# Side-chain edits in a nanobody designed against a Sphingomonas RskA domain protein

## The starting interface

The starting design is a 112-residue nanobody (VHH) modelled against the anti-sigma K factor RskA C-terminal domain-containing protein of Sphingomonas sp. All structures and changes in binding described here are computational predictions, and none has been checked by experiment.

Target sequence: MLVAALGTEKPVPAVFEPATGRLRLAGSPAVAAGRVAQLWVIGGDATPHALGLLGDGDNALVLTGVDAARLVAGATLAVSDEPPGGSPQSTPTGPVVATGALRAV

Starting binder: EVQLVESGGGLVQAGGSLRLSCVASGITFDEDLVAWYRQPPGNERDWVATIFQDRTRYADSVKGRFTVSRDNAKNTLYLQMNSLEPEDTATYYCWDMFHAIWGQGTLVTVSS

Structure prediction before any mutation:
């Protein structure tokens, strides 16, 4: 089990189960009206990799393959504020509104 | 006001070296993901190098020749460019991921 707290003032807890690839968030960091929250992982390669878009309320993602392998202890989860449908490119285009480092529990 | 300002560009002969700087104001770099990109004349903007915490990554075309570093006390990102080739001719841009901000760029011209 890996856990992170996304943000500081109103942290969003995240829990990743490596055996199943399930990533669960208890909420979503706030973004501007008409925008969407997009989740990224930054690992040892110092490169943001998109994991998916977040909706309002609780979120559940099933990660497989290379995406799941990037979620290790010490990796950083980041959430950016993006246009509808997410970033049009391979990197965030809007500001990061929350981050948190993954830790083993 | 948040700004990134690049400097250190210029004309250099092939095989030479340059050091670029990017100074941030209105934000701090210390926990941010920051990167160098370049745009060759008439081409798209290409990724060059990234630093995040103590980790760095480089495009294959610059590995072993370029080094990215950061001085958090001076709020400055650096790009040391050695063994320059004419193909390195471009406008070099600094980018801060967390604030979604680009600098205005600094021109590097490598003559043969």
């Amino acid at each position: 089990m890996l856990v992170a707290a996304l943000g500081t003032e109103k942290p969003v807890p995240a829990v990743f189960e490596p055996a199943t690839g399930r990533l669960r968030l208890a909420g979503s960091p706030a973004v501007a009206a008409g925008r969407v929250a997009q989740l990224w992982v930054i690992g040892g390669d110092a490169t943001p990799h998109a994991l998916g878009l977040l909706g309002d309320g609780d979120n559940a993602l099933v990660l497989t393959g290379v995406d799941a392998a990037r979620l290790v202890a010490g990796a950083t989860l980041a959430v950016s504020d993006e246009p509808p449908g997410g970033s049009p490119q391979s990197t965030p285009t809007g500001p990061v509104v929350a981050t948190g480092a993954l830790r083993a529990v | 006001e948040v700004q990134l300002v690049e400097s250190g560009g210029g004309l250099v002969q092939a095989g030479g070296s340059l050091r670029l700087s990017c100074v941030a104001s209105g934000i701090t770099f210390d926990e941010d993901l920051v990167a160098w990109y370049r745009q060759p004349p008439g081409n798209e903007r290409d990724w060059v190098a990234t630093i995040f915490q103590d980790r760095t990554r480089y495009a294959d075309s610059v590995k072993g020749r370029f080094t990215v570093s950061r001085d958090n006390a001076k709020n400055t990102l650096y790009l040391q460019m050695n063994s320059l080739e004419p193909e390195d001719t471009a406008t070099y841009y600094c980018w801060d991921m967390f604030h979604a901000i680009w600098g205005q760029g600094t021109l590097v011209t490598v003559s043969s």

Residues are numbered sequentially along each chain rather than by an antibody scheme. The binder's CDR2 lies along the target's G43–P48 loop, while CDR3 meets the target's T91–V96 loop. Binder residues L33, F52 and M97, drawn from all three CDRs, converge on target I42, a strand residue. Each mutant is compared with the parent, meaning the best design at that point.

## CDR3 and the surface around target I42 and V96

The edit F98L replaces a binder ring that rests on target V96 and T99, at a position whose backbone hydrogen-bonds to that of V96. The mutant is classified as affinity-reducing in the prediction, and it has no reliable docked position. Leucine keeps the hydrophobicity and the backbone groups, so the broad, flat shape of the ring probably matters.

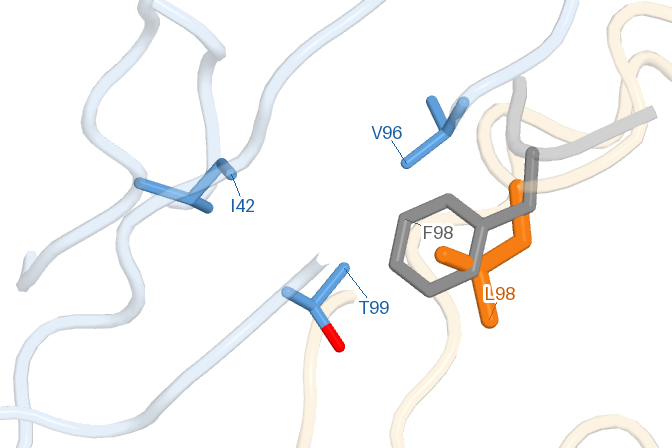
F98L near target I42, V96 and T99, with the old side chain gray, the new one orange and target residues blue. The close-ups each come from a single predicted structure, whose polar contacts are dashed; the text counts only contacts that most of the models share.

R55S+R57F+F98S changes that ring along with two CDR2 arginines. R55 lies against target G43 and G44, hydrogen-bonding to the G43 backbone, and R57 lies against target D45. Compared with the parent, the mutant is predicted to bind more loosely. Its placement is uncertain. Serine cannot cover the surface that F98 does, although the arginine edits may also contribute.

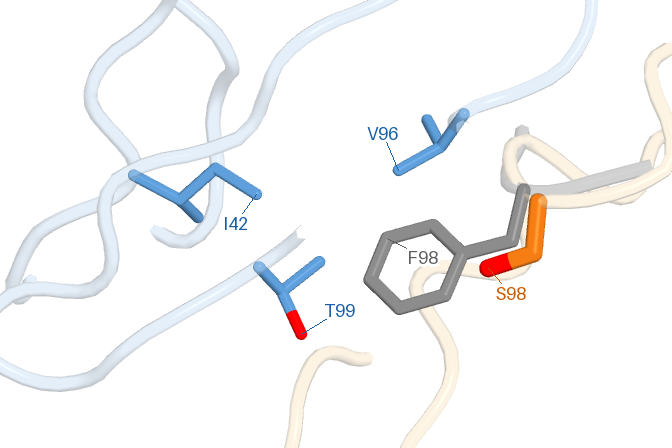
F98S overlaid on the parent's pose, with target I42, V96 and T99.

R55N+M97V+H99N alters R55, the methionine that reaches target I42, P48, P92 and V96, and a histidine that only grazes target P95. With these edits, predicted binding goes down, and no dependable complex emerges. Short, branched valine may lack the reach of methionine, but its effect cannot be separated from the others.

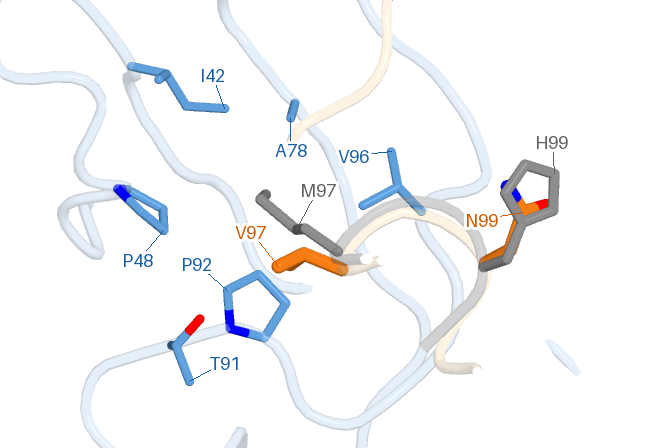
M97V and H99N with target I42, P48, P92 and V96.

L33F+F98L+A100Q combines the leucine edit at 98 with larger side chains at L33, which touches target I42, and A100, which touches target G94 and P95. The predicted classification is affinity-reducing, with the binding mode unresolved. F98L is unfavorable alone, so this mutant says little about the other two edits.

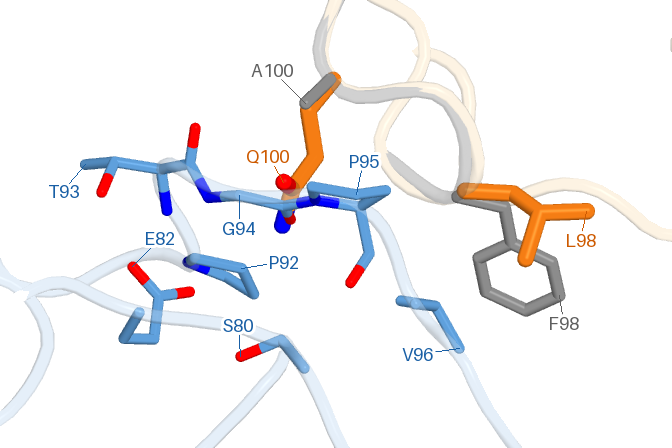
A100Q and F98L overlaid on the parent's pose, with target G94, P95 and V96.

L33I+R55L+F98D affects the binder's contacts with target I42, with G43 and G44, and with V96 and T99, respectively. The mutant is expected to bind more loosely than the parent, and it finds no well-defined position. Burying aspartate against valine would be costly, and leucine cannot make the side-chain hydrogen bond of R55. Either could contribute.

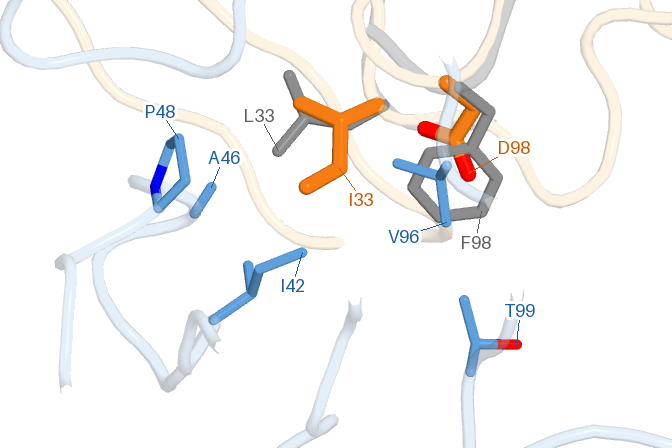
F98D and L33I overlaid on the parent's pose, with target I42, V96 and T99.

R55N+M97Q+H99N returns to the arginine by target G43, the histidine by P95 and the methionine among I42, P48, P92 and V96. Computed binding goes down, again without a trustworthy arrangement. Glutamine has roughly the length of methionine but brings a polar amide into nonpolar surroundings. The accompanying edits are shared with the M97V mutant and could account for both results.

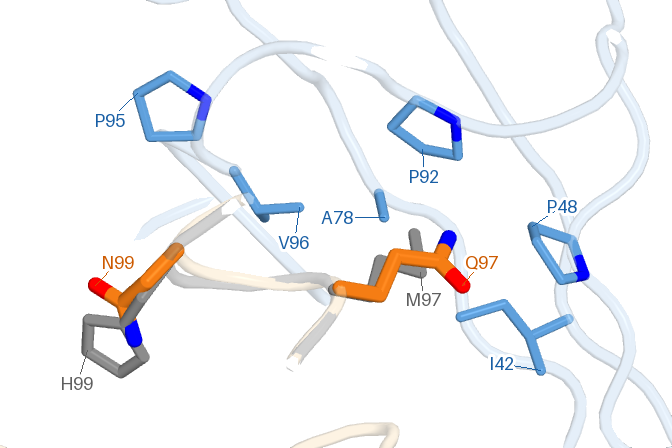
M97Q and H99N overlaid on the parent's pose, with target I42, P48, P92 and V96.

M97F changes only the side chain lying among target I42, P48, P92 and V96. It is predicted to be affinity-reducing and leaves the docking uncertain. Hydrophobicity alone is evidently not enough here. A flexible, unbranched chain probably fits between these residues better than a rigid ring.

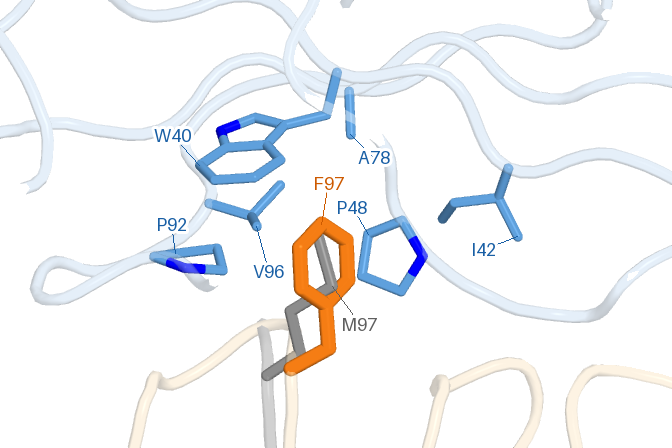
M97F with target W40, I42, P48, P92 and V96.

## CDR2, the target's G43–P48 loop and flanking contacts

T50P replaces a binder threonine that sits against target A46. Compared with the parent, it produces tighter predicted binding, and the mutant becomes the new parent. Proline touches the same alanine, so the contacts at this position do not explain the gain. Its nonpolar ring may suit the alanine methyl group, or it may restrain the start of CDR2. In this model, binder R55 hydrogen-bonds to the backbone of target G74 instead of G43.

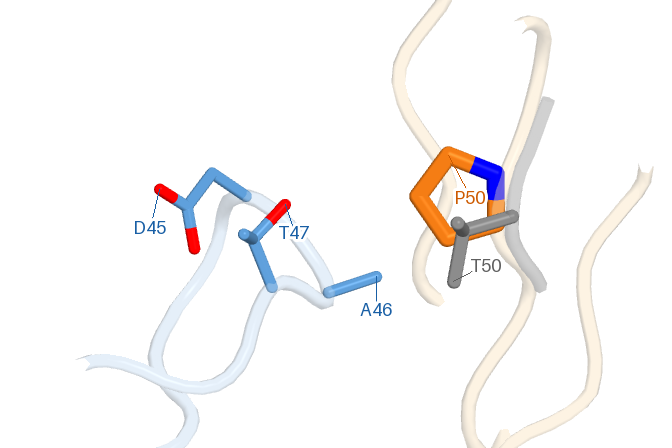
T50P with target D45, A46 and T47.

F52Y+R55N+A100V edits the ring lying on target I42, A46 and T76, the arginine that spans G43, G44 and G74, and the alanine beside G94 and P95. Predicted binding goes down. Y52 keeps the ring contacts and adds a hydrogen bond to target T76, but N55 reaches only G44. V100 shifts to target T93 and G94, and binder M97 loses target V96. These changes may together outweigh the new bond, though no single edit can be blamed.

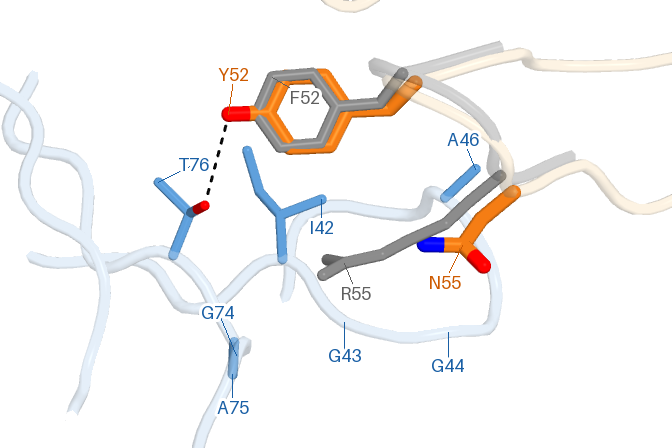
F52Y and R55N with target I42, G43, G44, A46, G74 and T76.

V34L+R55N+M97E changes V34, which has no consistent target contact, together with R55 at the target's glycines and M97 on its nonpolar patch. The computed classification is affinity-reducing. The binder docks differently, with N55 only brushing target A68, A69 and L71. E97 lies against target H49 and forms a salt bridge with R70, but also approaches the like-charged D45. A carboxylate probably suits the original patch poorly, and a salt bridge in another pose need not compensate.

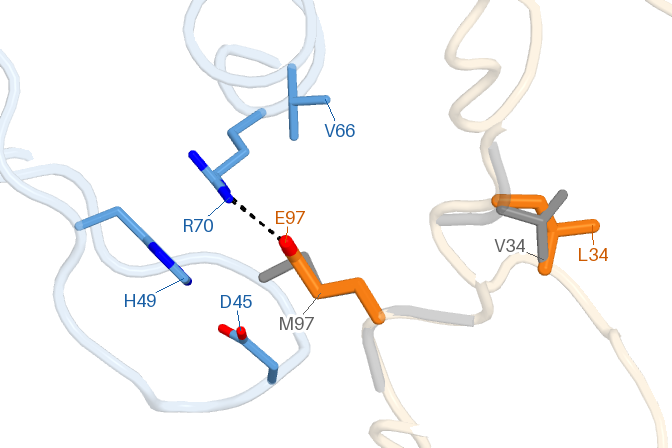
M97E and V34L with target D45, H49, V66 and R70, the parent binder overlaid on the mutant's pose.

F52Y+W95Y+A100V edits the ring on target I42, A46 and T76, a tryptophan on T91 and P92, and the alanine by G94 and P95. The mutant is predicted to bind more tightly than the parent and replaces it. Y52 hydrogen-bonds to target T76, V100 covers G94 and P95, and Y95 only skims P92. Binder L33 gains target P48, while M97 gives up I42 and V96 and picks up T91. The smaller ring at 95 may let CDR3 settle differently. F52Y and A100V also appear in the unfavorable mutant with R55N, so their value seems to depend on the accompanying edits.

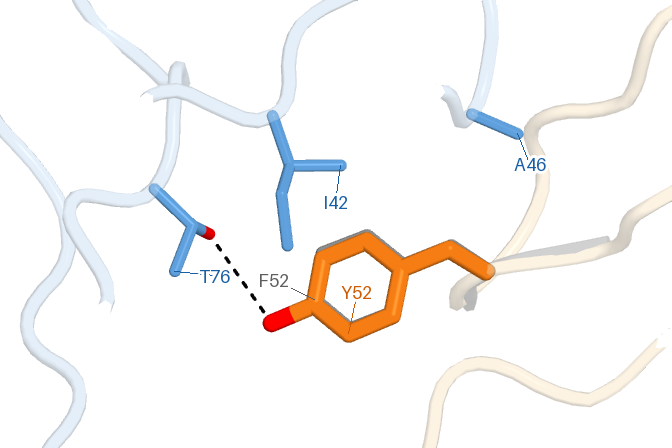
F52Y with target I42, A46 and T76.

F29I+R55N+H99K changes two binder residues with no persistent target contact in the parent, F29 and H99, and the arginine at target G43, G44 and G74. Predicted binding goes up, and all three edits are carried forward. Neither I29 nor K99 makes a steady contact, and N55 touches only G44, giving up the hydrogen bond to G74. The contacts do not account for the gain. They do suggest that the arginine is dispensable in this background, and that R55N need not be the cause of the earlier losses.

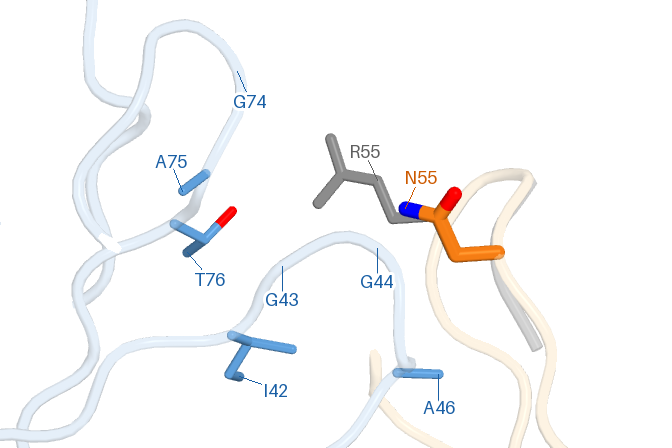
R55N with target G43, G44, G74 and neighboring residues.

## CDR3 along the target's T91–V96 loop

F98M replaces the ring that now covers target I42 as well as V96 and T99, its backbone still hydrogen-bonded to V96. The mutant is classified as strongly affinity-reducing in the prediction and cannot be placed with any certainty. Like leucine, methionine is nonpolar but lacks a flat face. The two single edits together suggest that an aromatic ring is needed to cover this surface and steady the backbone pairing.

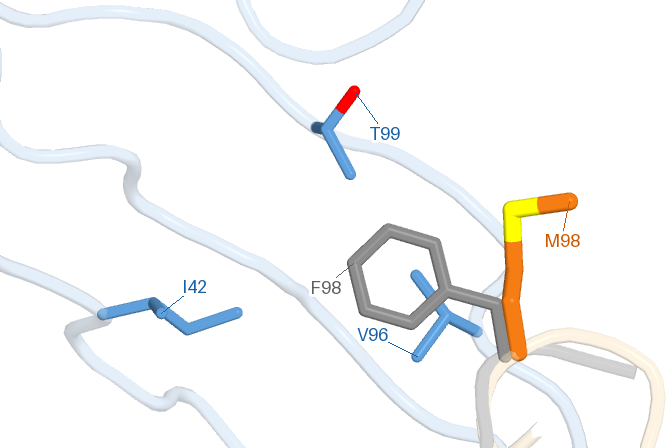
F98M overlaid on the parent's pose, with target I42, V96 and T99.

V100A restores the starting residue where binder valine lies on target G94 and P95. Relative to the parent, it gives looser predicted binding. Alanine makes only glancing contact with target T93, G94 and P95. This reversion isolates a benefit of valine in the present background, probably because its extra methyl groups fill the space against the glycine backbone and proline ring.

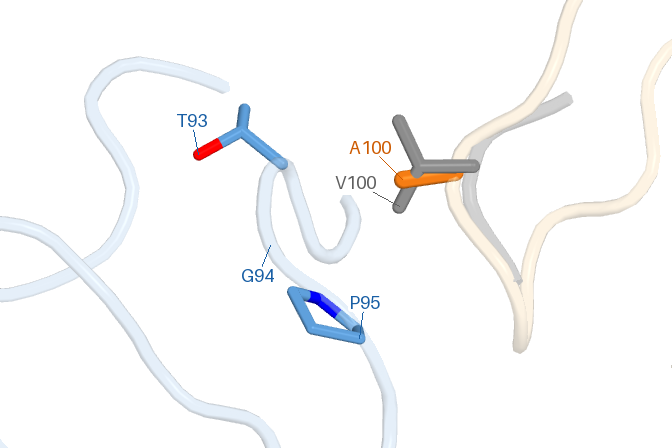
V100A with target T93, G94 and P95.

## The CDR2 turn and its neighbors across the interface

Q53D+N55G+M97L alters a glutamine at the fringe of target G74 and T76, the asparagine on G44, and the methionine on P48, T91 and P92. Predicted binding falls sharply, and no convincing complex forms. Branched leucine may fit less well than methionine, while glycine may loosen the CDR2 turn and aspartate adds a charge at its edge. These effects are not separable.

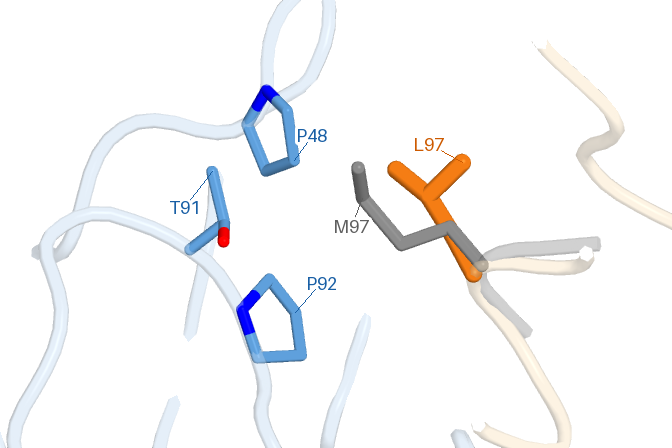
M97L overlaid on the parent's pose, with target P48, T91 and P92.

Y52N+N55H+Y95I replaces the tyrosine that covers target I42 and A46 and hydrogen-bonds to T76, the asparagine on G44, and the tyrosine that skims P92. The predicted classification is strongly affinity-reducing, with no settled orientation. Y52 has the broadest contacts of the three, so the loss of its ring is a plausible cause, although it is not tested alone.

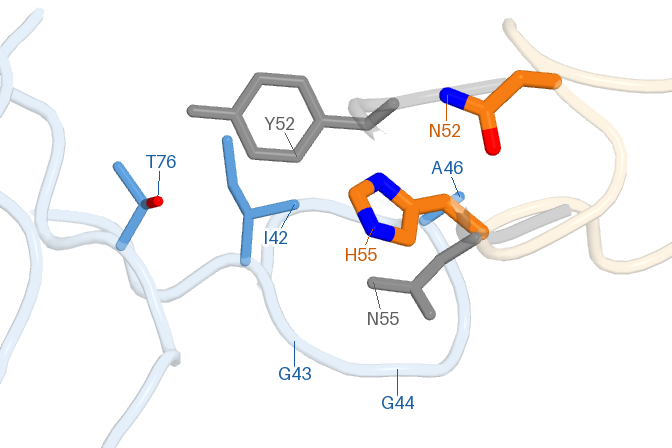
Y52N and N55H overlaid on the parent's pose, with target I42, G44, A46 and T76.

T56Y enlarges a binder residue that makes only marginal contact with target G44 and A46. It is predicted to produce much looser binding than the parent, and the docked position becomes unreliable. So light a contact does little to explain so large a loss. Tyrosine may crowd the target loop, or threonine may help to shape CDR2.

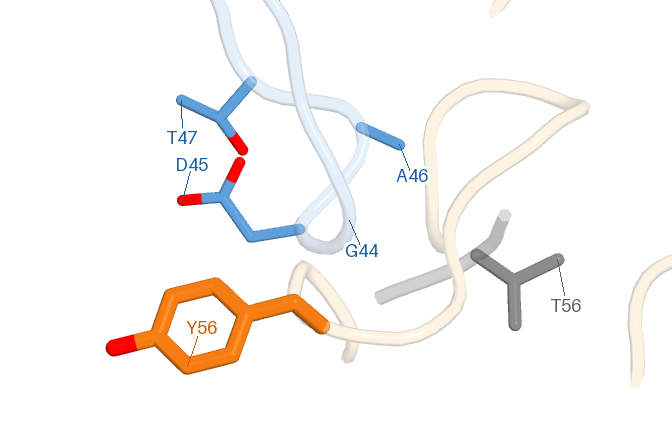
T56Y overlaid on the parent's pose, with target G44, D45, A46 and T47.

Y52F+M97G+V100A removes the hydroxyl that bonds to target T76, the side chain on P48, T91 and P92, and the methyl groups against G94 and P95. Computed binding goes down steeply, leaving no credible placement. V100A is already unfavorable alone, and glycine at 97 probably adds to the loss by leaving a gap and making CDR3 more flexible. The hydroxyl's own contribution remains unknown.

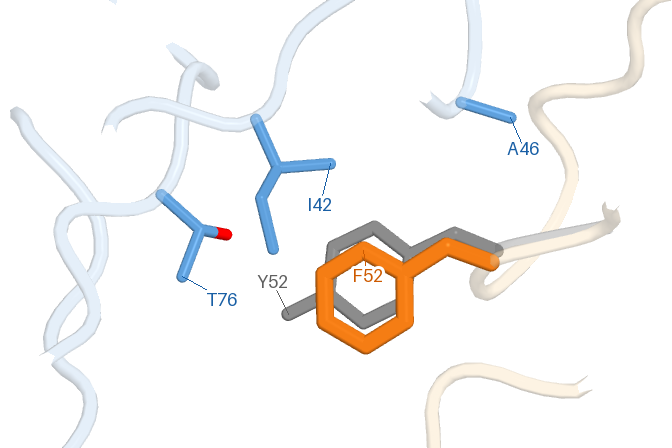
Y52F overlaid on the parent's pose, with target I42, A46 and T76.

## The assembled interface

The best design overall carries F29I+T50P+F52Y+R55N+W95Y+H99K+A100V. It is predicted to bind far better than the starting design, and its interface is modelled with confidence.

Final binder: EVQLVESGGGLVQAGGSLRLSCVASGITIDEDLVAWYRQPPGNERDWVAPIYQDNTRYADSVKGRFTVSRDNAKNTLYLQMNSLEPEDTATYYCYDMFKVIWGQGTLVTVSS

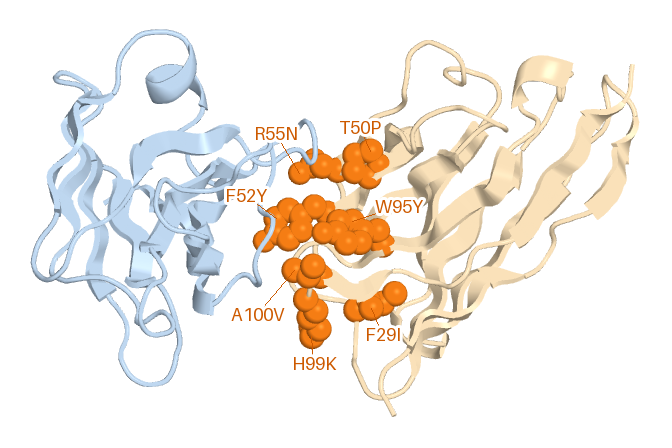
The final complex, with the target pale blue, the binder pale orange and side chains that differ from the start shown as orange spheres.

## What the target asks of a binder

The predictions favor closely fitted, mostly nonpolar contacts around target I42 and the two flanking loops. In CDR3, they favor phenylalanine at 98, covering target I42, V96 and T99 and pairing its backbone with V96. They also favor flexible methionine at 97, against target P48, T91 and P92, and valine over alanine at 100, against G94 and P95.

In CDR2, proline is preferred to threonine at 50, beside target A46. Tyrosine at 52 covers target I42 and A46 and hydrogen-bonds to T76, though its benefit is seen only in combination. The remaining contacts come from binder L33 on target I42 and P48, N55 on G44, and R57, which lies against D45 and hydrogen-bonds to T47. The edits at 29, 55, 95 and 99 belong to favorable combinations but earn no individual credit.

The predictions argue against non-aromatic residues at 98 and against a bulky ring at 97 or 56. Every mutant with a shorter, branched, polar or charged residue at 97 also fares worse, although each carries other edits. An added hydrogen bond or salt bridge is not enough by itself to improve predicted binding, and the models favor keeping the nonpolar fit intact.